Side-chain changes in a minibinder against E3 ubiquitin-protein ligase TRIM39-like

The target is E3 ubiquitin-protein ligase TRIM39-like, from Durocryptodira, with the sequence: MSQERLACLIKEREEIKADEEMQSEKLLKQMEAEKQRILCEWKDLRGFLEKQEQLLLSQLEKLDRAIVKRRDESISELSQEISLLSELFNQRGGENGQEPLSQSVQGVGSSESREDRTLQKPESGFVELEKKLEDFSQRSAILLELLQGFKETMQLELDSDIGMWGLTSEI

The starting minibinder is: NRRLDRLERRFIRFLRRIYRRIAERSDDGDELEFRFRRAVARVRRFFRRLKARGDNSPHDVFRALFRFFAFFFKDIVLFLSDDDD

Backbone model:
Amino acid sequence: MSQERLACLIKEREEIKADEEMQSEKLLKQMEAEKQRILCEWKDLRGFLEKQEQLLLSQLEKLDRAIVKRRDESISELSQEISLLSELFNQRGGENGQEPLSQSVQGVGSSESREDRTLQKPESGFVELEKKLEDFSQRSAILLELLQGFKETMQLELDSDIGMWGLTSEI
Amino acid sequence: NRRLDRLERRFIRFLRRIYRRIAERSDDGDELEFRFRRAVARVRRFFRRLKARGDNSPHDVFRALFRFFAFFFKDIVLFLSDDDD
Repeated sequence: MSQERLACLIKEREEIKADEEMQSEKLLKQMEAEKQRILCEWKDLRGFLEKQEQLLLSQLEKLDRAIVKRRDESISELSQEISLLSELFNQRGGENGQEPLSQSVQGVGSSESREDRTLQKPESGFVELEKKLEDFSQRSAILLELLQGFKETMQLELDSDIGMWGLTSEI
Repeated sequence: NRRLDRLERRFIRFLRRIYRRIAERSDDGDELEFRFRRAVARVRRFFRRLKARGDNSPHDVFRALFRFFAFFFKDIVLFLSDDDD
């Protein structure tokens, strides 16, 4: 084989090598760009879903505090009523066992007026809180059903594409 | 295209169920009907674009579905929040 033919073959290989290096650099840059697009879009979607989760949990926490506050207010009011009724009960018992002859049961009459007043408690506040909790439950259930429908749709698409793209390939 | 048509019908049926549940708790029947019709139109527009491309990769389909669900999730959240006044 002549030196001139060898020089021609060498030059041909050098040109092919340079073209392959250029083409591989282009493909690798395209692959990196695609990777960054995937990472960016998934990060954006994850961030959006995390924000929605935190908003829902914050709303639930507000309802929890409102229910606890309403409970504590009701307990405080009932404790005061129990104390008043207990005081009246003790006064009636004490007056029966130790009542002087000249002093009648005049105090009992005025005590009965207070009892009637405390028995007329409204209930509208608990109804409002129950309505707010039901509304929250329906809103959160609707949003969770949206997420479930999304998951089911993606699973169906993934199952039909197994083996074509290797999206489930982790080998 | 048969796969995409099946996904489209499934998604529209799913959205109809969601808007019906919202309607049970709301007095905004005309607003909900408008929002539902707009949602269906957007679903049909998305799937029409996917079918027109012809060479949709599984990645492109997944990405389109993610963006589409994120849009409707946000739209529903905003609508439900407007009912708080």

All structures and shifts in binding described here come from computational modelling of the interface, and none is measured.

In round 1, after I18Y+R63D, the predicted affinity is lower than that of the starting design, which remains the running best. The variant cannot be placed reliably on the target, so only the old contacts offer clues. Binder I18, in helix 1, rests against target E145 and L146, where tyrosine may be too bulky. Binder R63, in helix 3, forms a salt bridge with target E41, which an aspartate would probably repel.

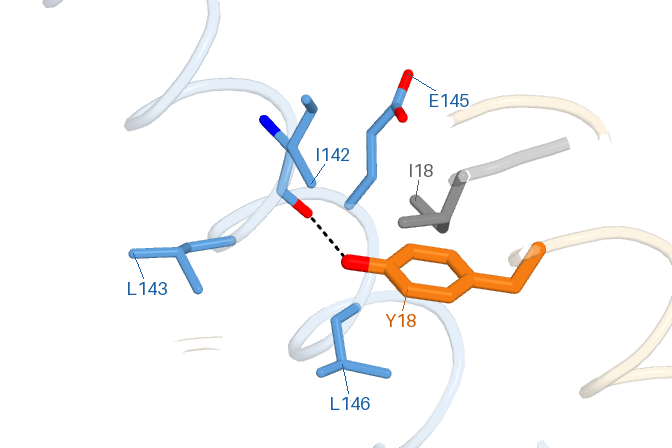
I18Y near target E145 and L146, with the old side chain in gray, the new one in orange and target residues in blue. Throughout, dashed lines are the polar contacts of just the one model drawn; the text follows the consensus of the predictions, so the two can differ.

In round 2, L7Y+R21K+P58F+L80E is predicted to make the binder stick less tightly, and the changes are dropped. No dependable complex emerges. Beforehand, binder L7 only grazes target E157, R21 pairs with target E145, P58 lies against target D161 and W165, and L80 covers target R139 and L143. A charge at position 80 could spoil the nonpolar contact with L143, but the effects cannot be separated.

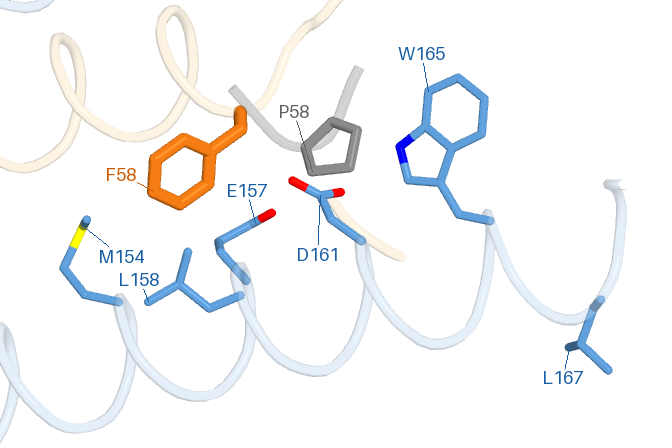
P58F beside target E157, L158, D161 and W165.

Where L7F+F62R+L80N is made, in round 3, the computed affinity slips, and the starting design stays. The new binding geometry is uncertain. Binder F62 in helix 3 had packed against target M154, E157 and L158, a partly nonpolar patch that may accommodate arginine poorly. Asparagine at binder position 80 likewise takes hydrophobic surface away from target L143.

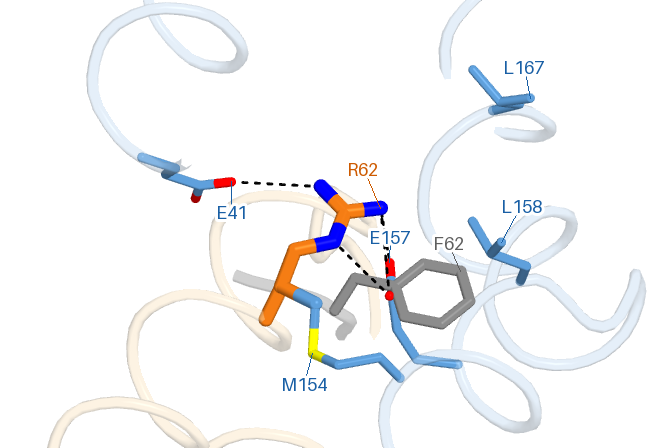
F62R with target M154, E157 and L158.

The round 4 sequence, containing R10N+F14T+F62I, binds more tightly in the model and becomes the running best. In helix 1, binder N10 keeps the arginine's contact with target L156 and adds a hydrogen bond to target T153. Binder T14 retains target G149 but leaves L146, while I62 retains target E157 and L158 but leaves M154. Elsewhere, binder L7 gains target T153 and L156, and F72 reaches target L146, although F73 loses target L147. Smaller side chains may together let the helices settle closer.

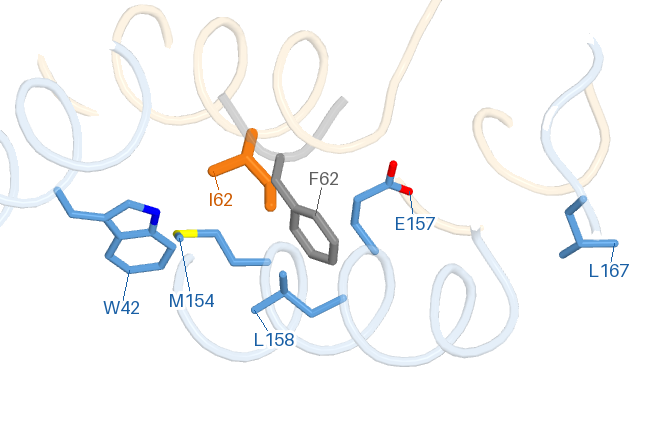
F62I with target M154, E157 and L158.

Round 5 tests T14N+H59E+F69L+F73L: predicted binding worsens sharply, and the set is discarded with no reliable structure. In the running best, binder F69 and F73 in helix 3 jointly cover target F48, L143, L146, L147 and F150. Leucines keep the hydrophobic character but probably fill this surface less well. Disturbing binder T14 at target G149, or H59 at target R37 and I38, may also contribute.

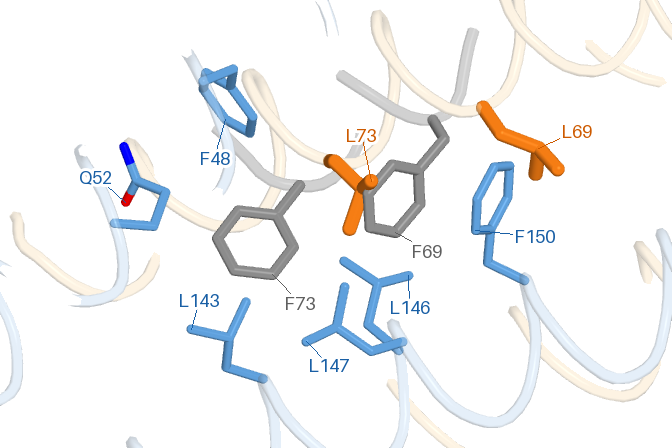
F73L and F69L among target F48, Q52, L143, L146, L147 and F150.

Modelled binding after N10Q+F73D, in round 6, deteriorates greatly, so neither change is kept. The model finds no convincing arrangement for the pair of proteins. Aspartate would put a short, charged group where the binder's F73 ring meets target F48, L143 and L146, which is likely to be costly. The longer glutamine might also upset the hydrogen bond from binder N10 to target T153.

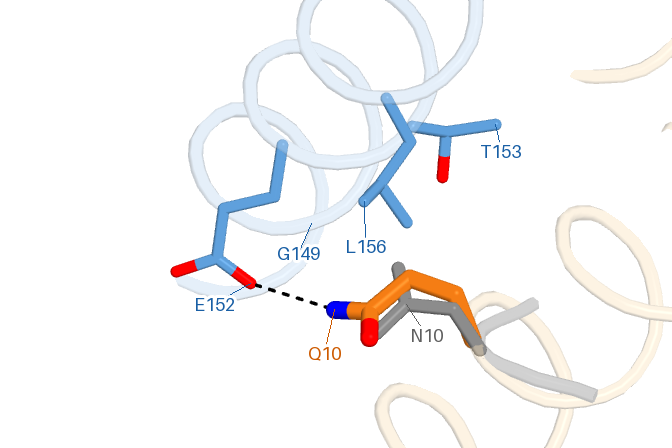
N10Q near target G149, E152, T153 and L156.

After L7H+V61K in round 7, the expected affinity is lower, and the round 4 design stands. Binder L7 had lain across target T153, L156 and E157, and binder V61 against E157. Histidine may replace the leucine's packing poorly. Lysine could in principle pair with the glutamate, but the variant's placement is too uncertain to show whether it does.

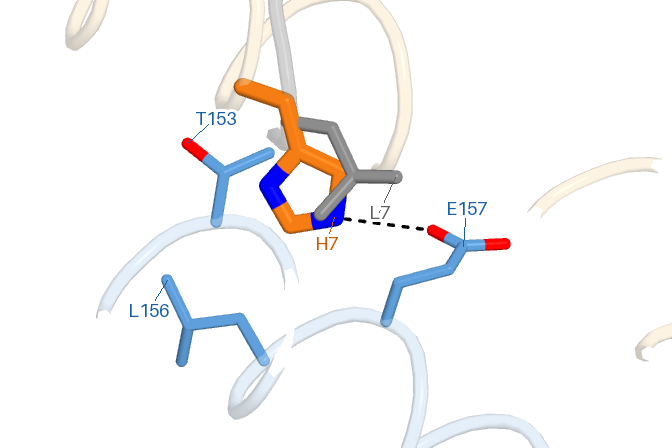
L7H beside target T153, L156 and E157.

In round 8, L7V+R63E+L65N+A70G makes the binder stick far less tightly in the prediction, and it is set aside without a trustworthy model of the complex. Glutamate at binder position 63 would face target E41 with a like charge, as aspartate would in round 1. The other changes trim nonpolar surface from binder L7 and L65, both against target T153, and from A70, against target F48. Glycine may additionally loosen helix 3.

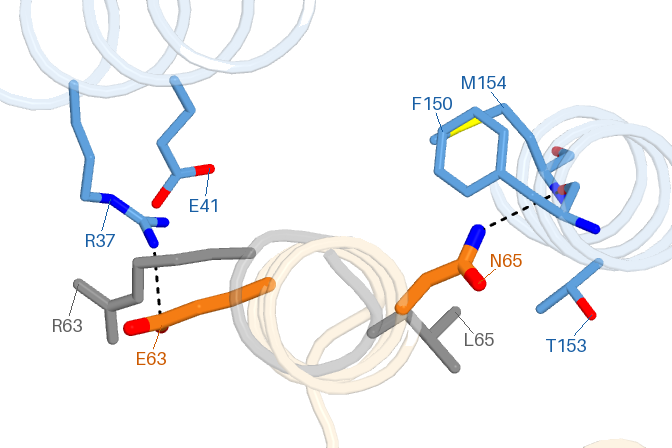
L65N and R63E with target R37, E41, F150, T153 and M154.

Where F66I+F73W is made, in round 9, the predicted affinity climbs, and both changes are carried forward. Binder W73 preserves the phenylalanine's packing against target F48, Q52, L143 and L146 and adds a hydrogen bond to Q52. Tryptophan plausibly suits this spot because it offers a broad ring together with an NH donor. Binder I66 keeps target L45 and F150 while trading D44 and F48 for W42. Binder F69 gains target L45 and L49, whereas binder F72 and L80 lose target L146 and L143, respectively. Either change could account for the gain.

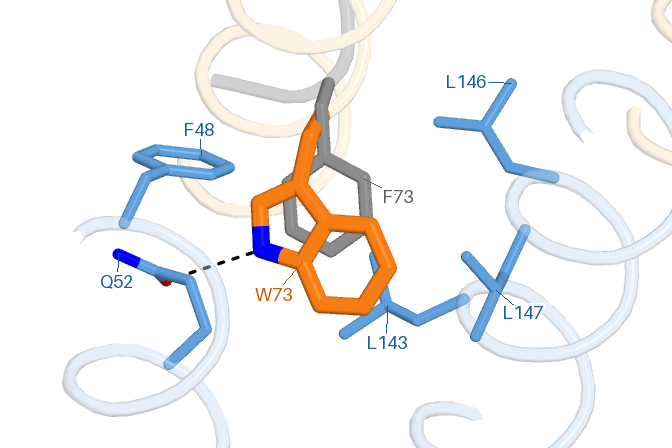
F73W among target F48, Q52, L143, L146 and L147.

The sequence containing R6K+F69Y, in round 10, is computed to bind much more loosely and is not retained. Binder position 6 touches target L156 with either side chain. Position 69 changes more: phenylalanine sits among target L45, F48, L49, L146, L147 and F150, but tyrosine keeps only L146 and F150 of these and turns toward target T153 and the G149 backbone, hydrogen bonding to both. The hydroxyl seems to draw the ring out of its hydrophobic pocket, at a cost the new bonds do not repay.

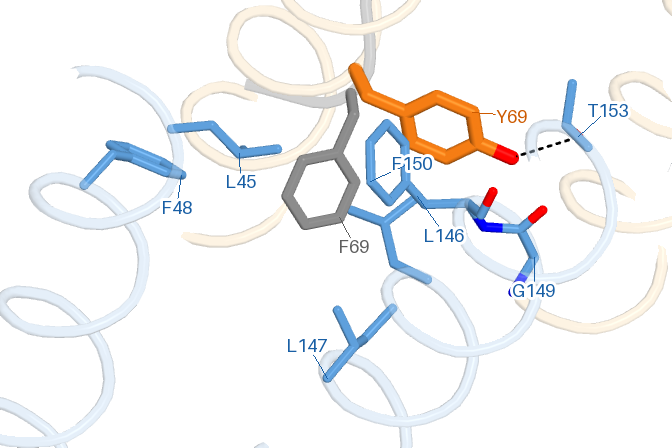
F69Y with target L45, F48, L146, G149, F150 and T153.

Round 11 examines I18V+P58R: modelled binding improves, giving a new running best. Binder P58, early in helix 3, had scarcely reached target E157 and G163. Arginine lies along target E157, L158 and D161, forms a salt bridge with D161 and hydrogen bonds to the L158 backbone. Binder V18 keeps the isoleucine's contacts with target E145 and L146. The better reach into an acidic patch is the likelier source of the gain, though neither change is tested alone.

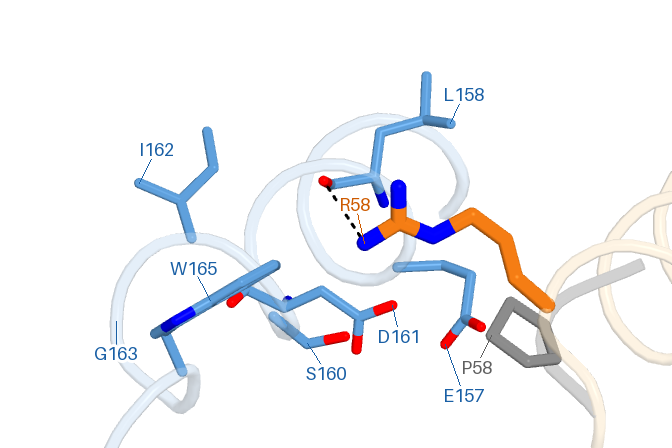
P58R near target E157, L158, D161 and G163.

Predicted binding after I22V+R58S+F69Y+I76A, in round 12, deteriorates severely, leaving the running best unchanged. No well-defined complex is obtained. F69Y again accompanies a large loss, which adds to the suspicion that the pocket disfavors a hydroxyl. However, the binder also gives up the R58 salt bridge to target D161, and its side chains facing target I142 and L143, at positions 22 and 76, are shortened.

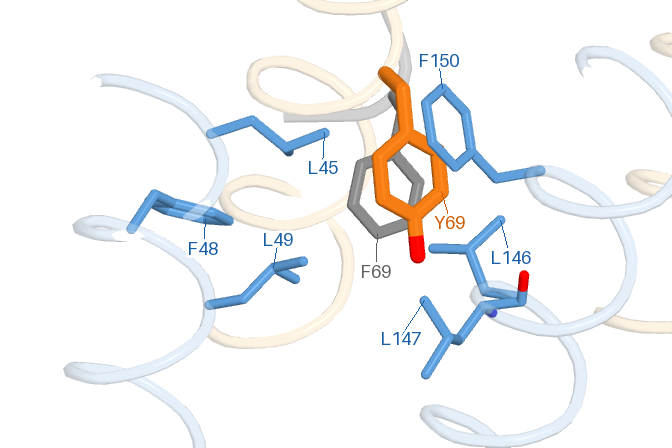
F69Y among target L45, F48, L49, L146, L147 and F150.

After R21L+R63K in round 13, the computed affinity is about the same, and the pair is not adopted. Binder L21 still rests on target I142 and E145, and binder K63 on target E41, but the salt bridges to both glutamates are gone. These ion pairs apparently add little while the packing remains. Any harm from an acid at position 63 may therefore reflect repulsion more than a missing bridge.

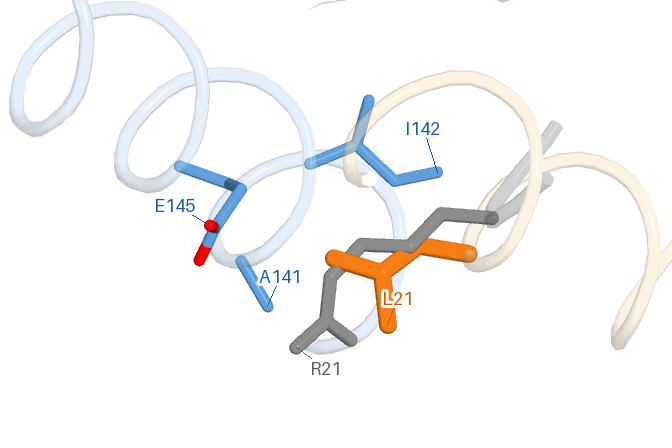
R21L beside target A141, I142 and E145.

In round 14, R17A+L65M is expected to leave the binder sticking much as before, and the running best stays. Binder A17 touches target E145 but lacks the arginine's salt bridges to target E145 and E152. Binder M65 keeps target M154 and exchanges T153 for E157. Charge pairs along this stretch of helix 1 again look dispensable, unless the methionine offsets their loss.

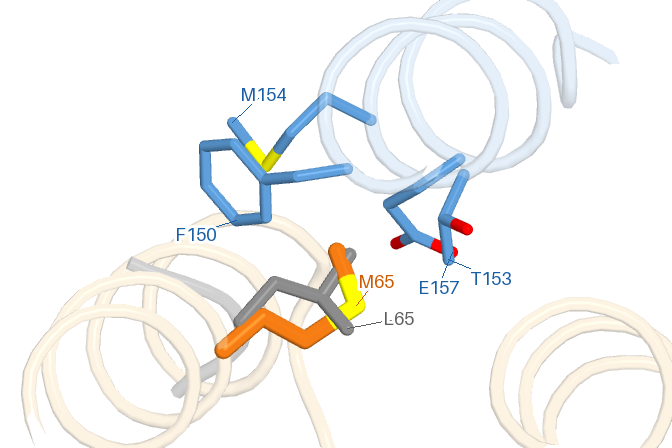
L65M with target F150, T153, M154 and E157.

Where R21K+H59S+R63K+A70K is made, in round 15, the modelled affinity climbs, and the whole set joins the running best. Binder K70 keeps the alanine's contact with target F48 and reaches target D44 for a salt bridge, a natural fit for a long nonpolar stem with a charged tip. Binder S59 replaces the histidine's packing on target I38 with hydrogen bonding to target E34 and contact with R37. Binder K21 and K63 stay against target E145 and E41 without their former salt bridges, while binder R58 gains one to target E157. The new polar contacts probably help, but their shares are unresolved.

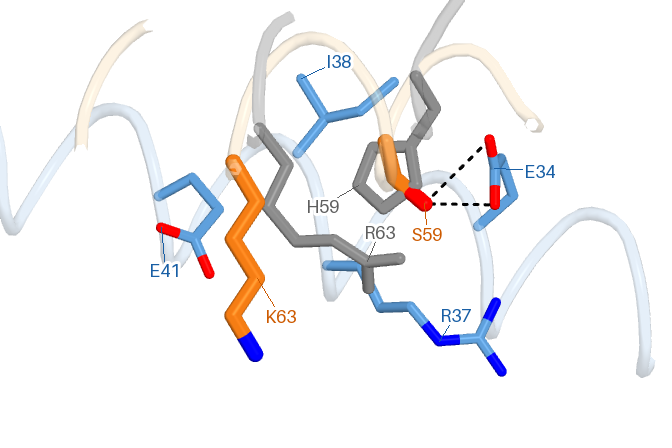
H59S and R63K near target E34, R37, I38 and E41.

The round 16 sequence, containing L7F+L65F, is predicted to bind more loosely and is dropped. Binder F65 adds target F150 to the leucine's contacts with T153 and M154, but binder F7 loses target L156. Binder R58 also lets go of target L158, and V61 of target E157. The larger rings may wedge this end of the interface apart.

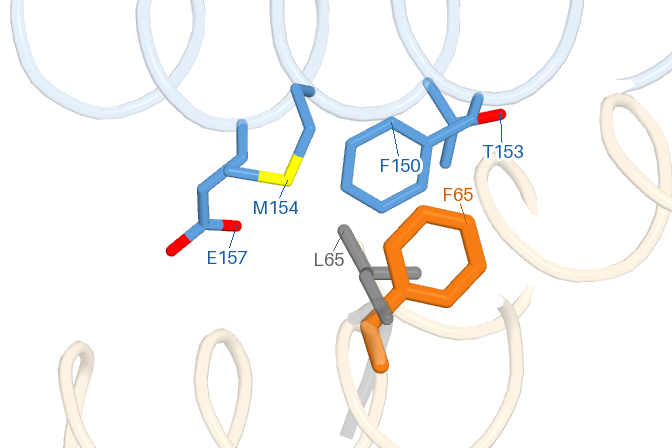
L65F with target F150, T153, M154 and E157.

Round 17 concerns N10S+R58T: computed binding roughly holds, and the running best is retained. Binder S10 preserves the hydrogen bond to target T153 and packs there instead of on L156. Binder T58 lacks the arginine's salt bridges and backbone hydrogen bonds, yet touches target D161 and hydrogen bonds to it. A polar contact may thus be enough at position 58, even without a positive charge.

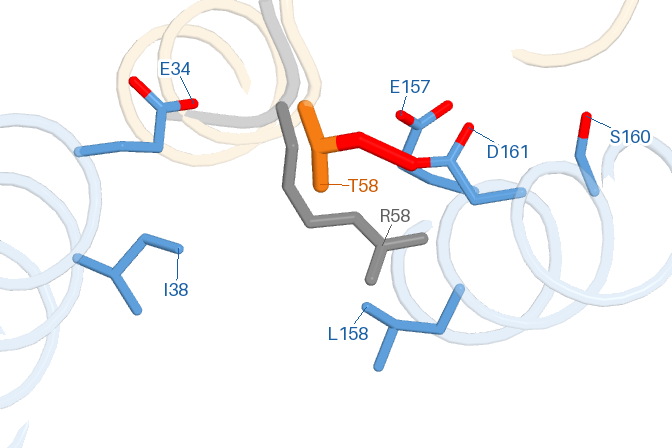
R58T near target E157, L158, S160 and D161.

The best design overall comes from round 15 and is predicted to bind far better than the start, with a confidently modelled interface. It carries R10N+F14T+I18V+R21K+P58R+H59S+F62I+R63K+F66I+A70K+F73W, accumulated in rounds 4, 9, 11 and 15.

Its sequence is: NRRLDRLERNFIRTLRRVYRKIAERSDDGDELEFRFRRAVARVRRFFRRLKARGDNSRSDVIKALIRFFKFFWKDIVLFLSDDDD

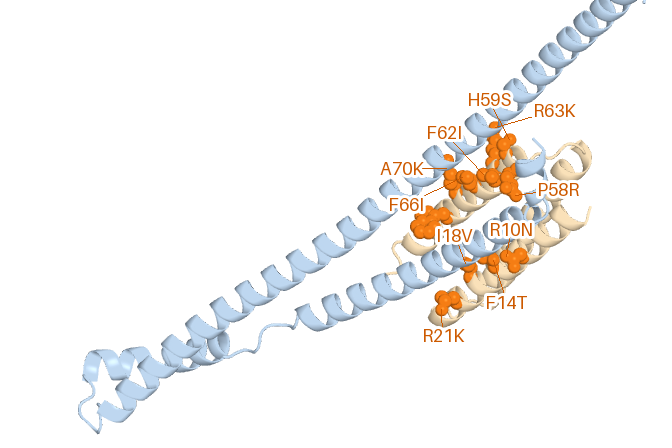
The whole final complex, with the target in pale blue, the binder in pale orange and side chains that differ from the start as orange spheres.

Because every round combines changes, the preferences of single positions are inferences. The predictions favor a hydrophobic center on binder helix 3, with phenylalanine at 69 in the pocket of target L45, F48, L49, L146, L147 and F150, and tryptophan at 73 packing alongside and hydrogen bonding to target Q52. Around these rings they favor moderate aliphatic side chains on the binder: isoleucine at 62 and 66, leucine or methionine at 65, leucine at 7 and valine or isoleucine at 18. Helix 1 does well with threonine at 14 and with asparagine or serine at 10 to hydrogen bond to target T153.

At the acidic rim, the predictions favor basic or hydroxyl-bearing binder residues: arginine or threonine at 58 for target D161, serine at 59 for target E34 and lysine at 70 for target D44. Salt bridges from binder positions 17, 21 and 63 appear optional. The binder changes to avoid, judging by the sets with weaker predicted binding, are tyrosine or leucine at 69, loss of the ring at 73, acids at 63, polar residues at 65 or 80, and bulky rings at 7, 18 or 65.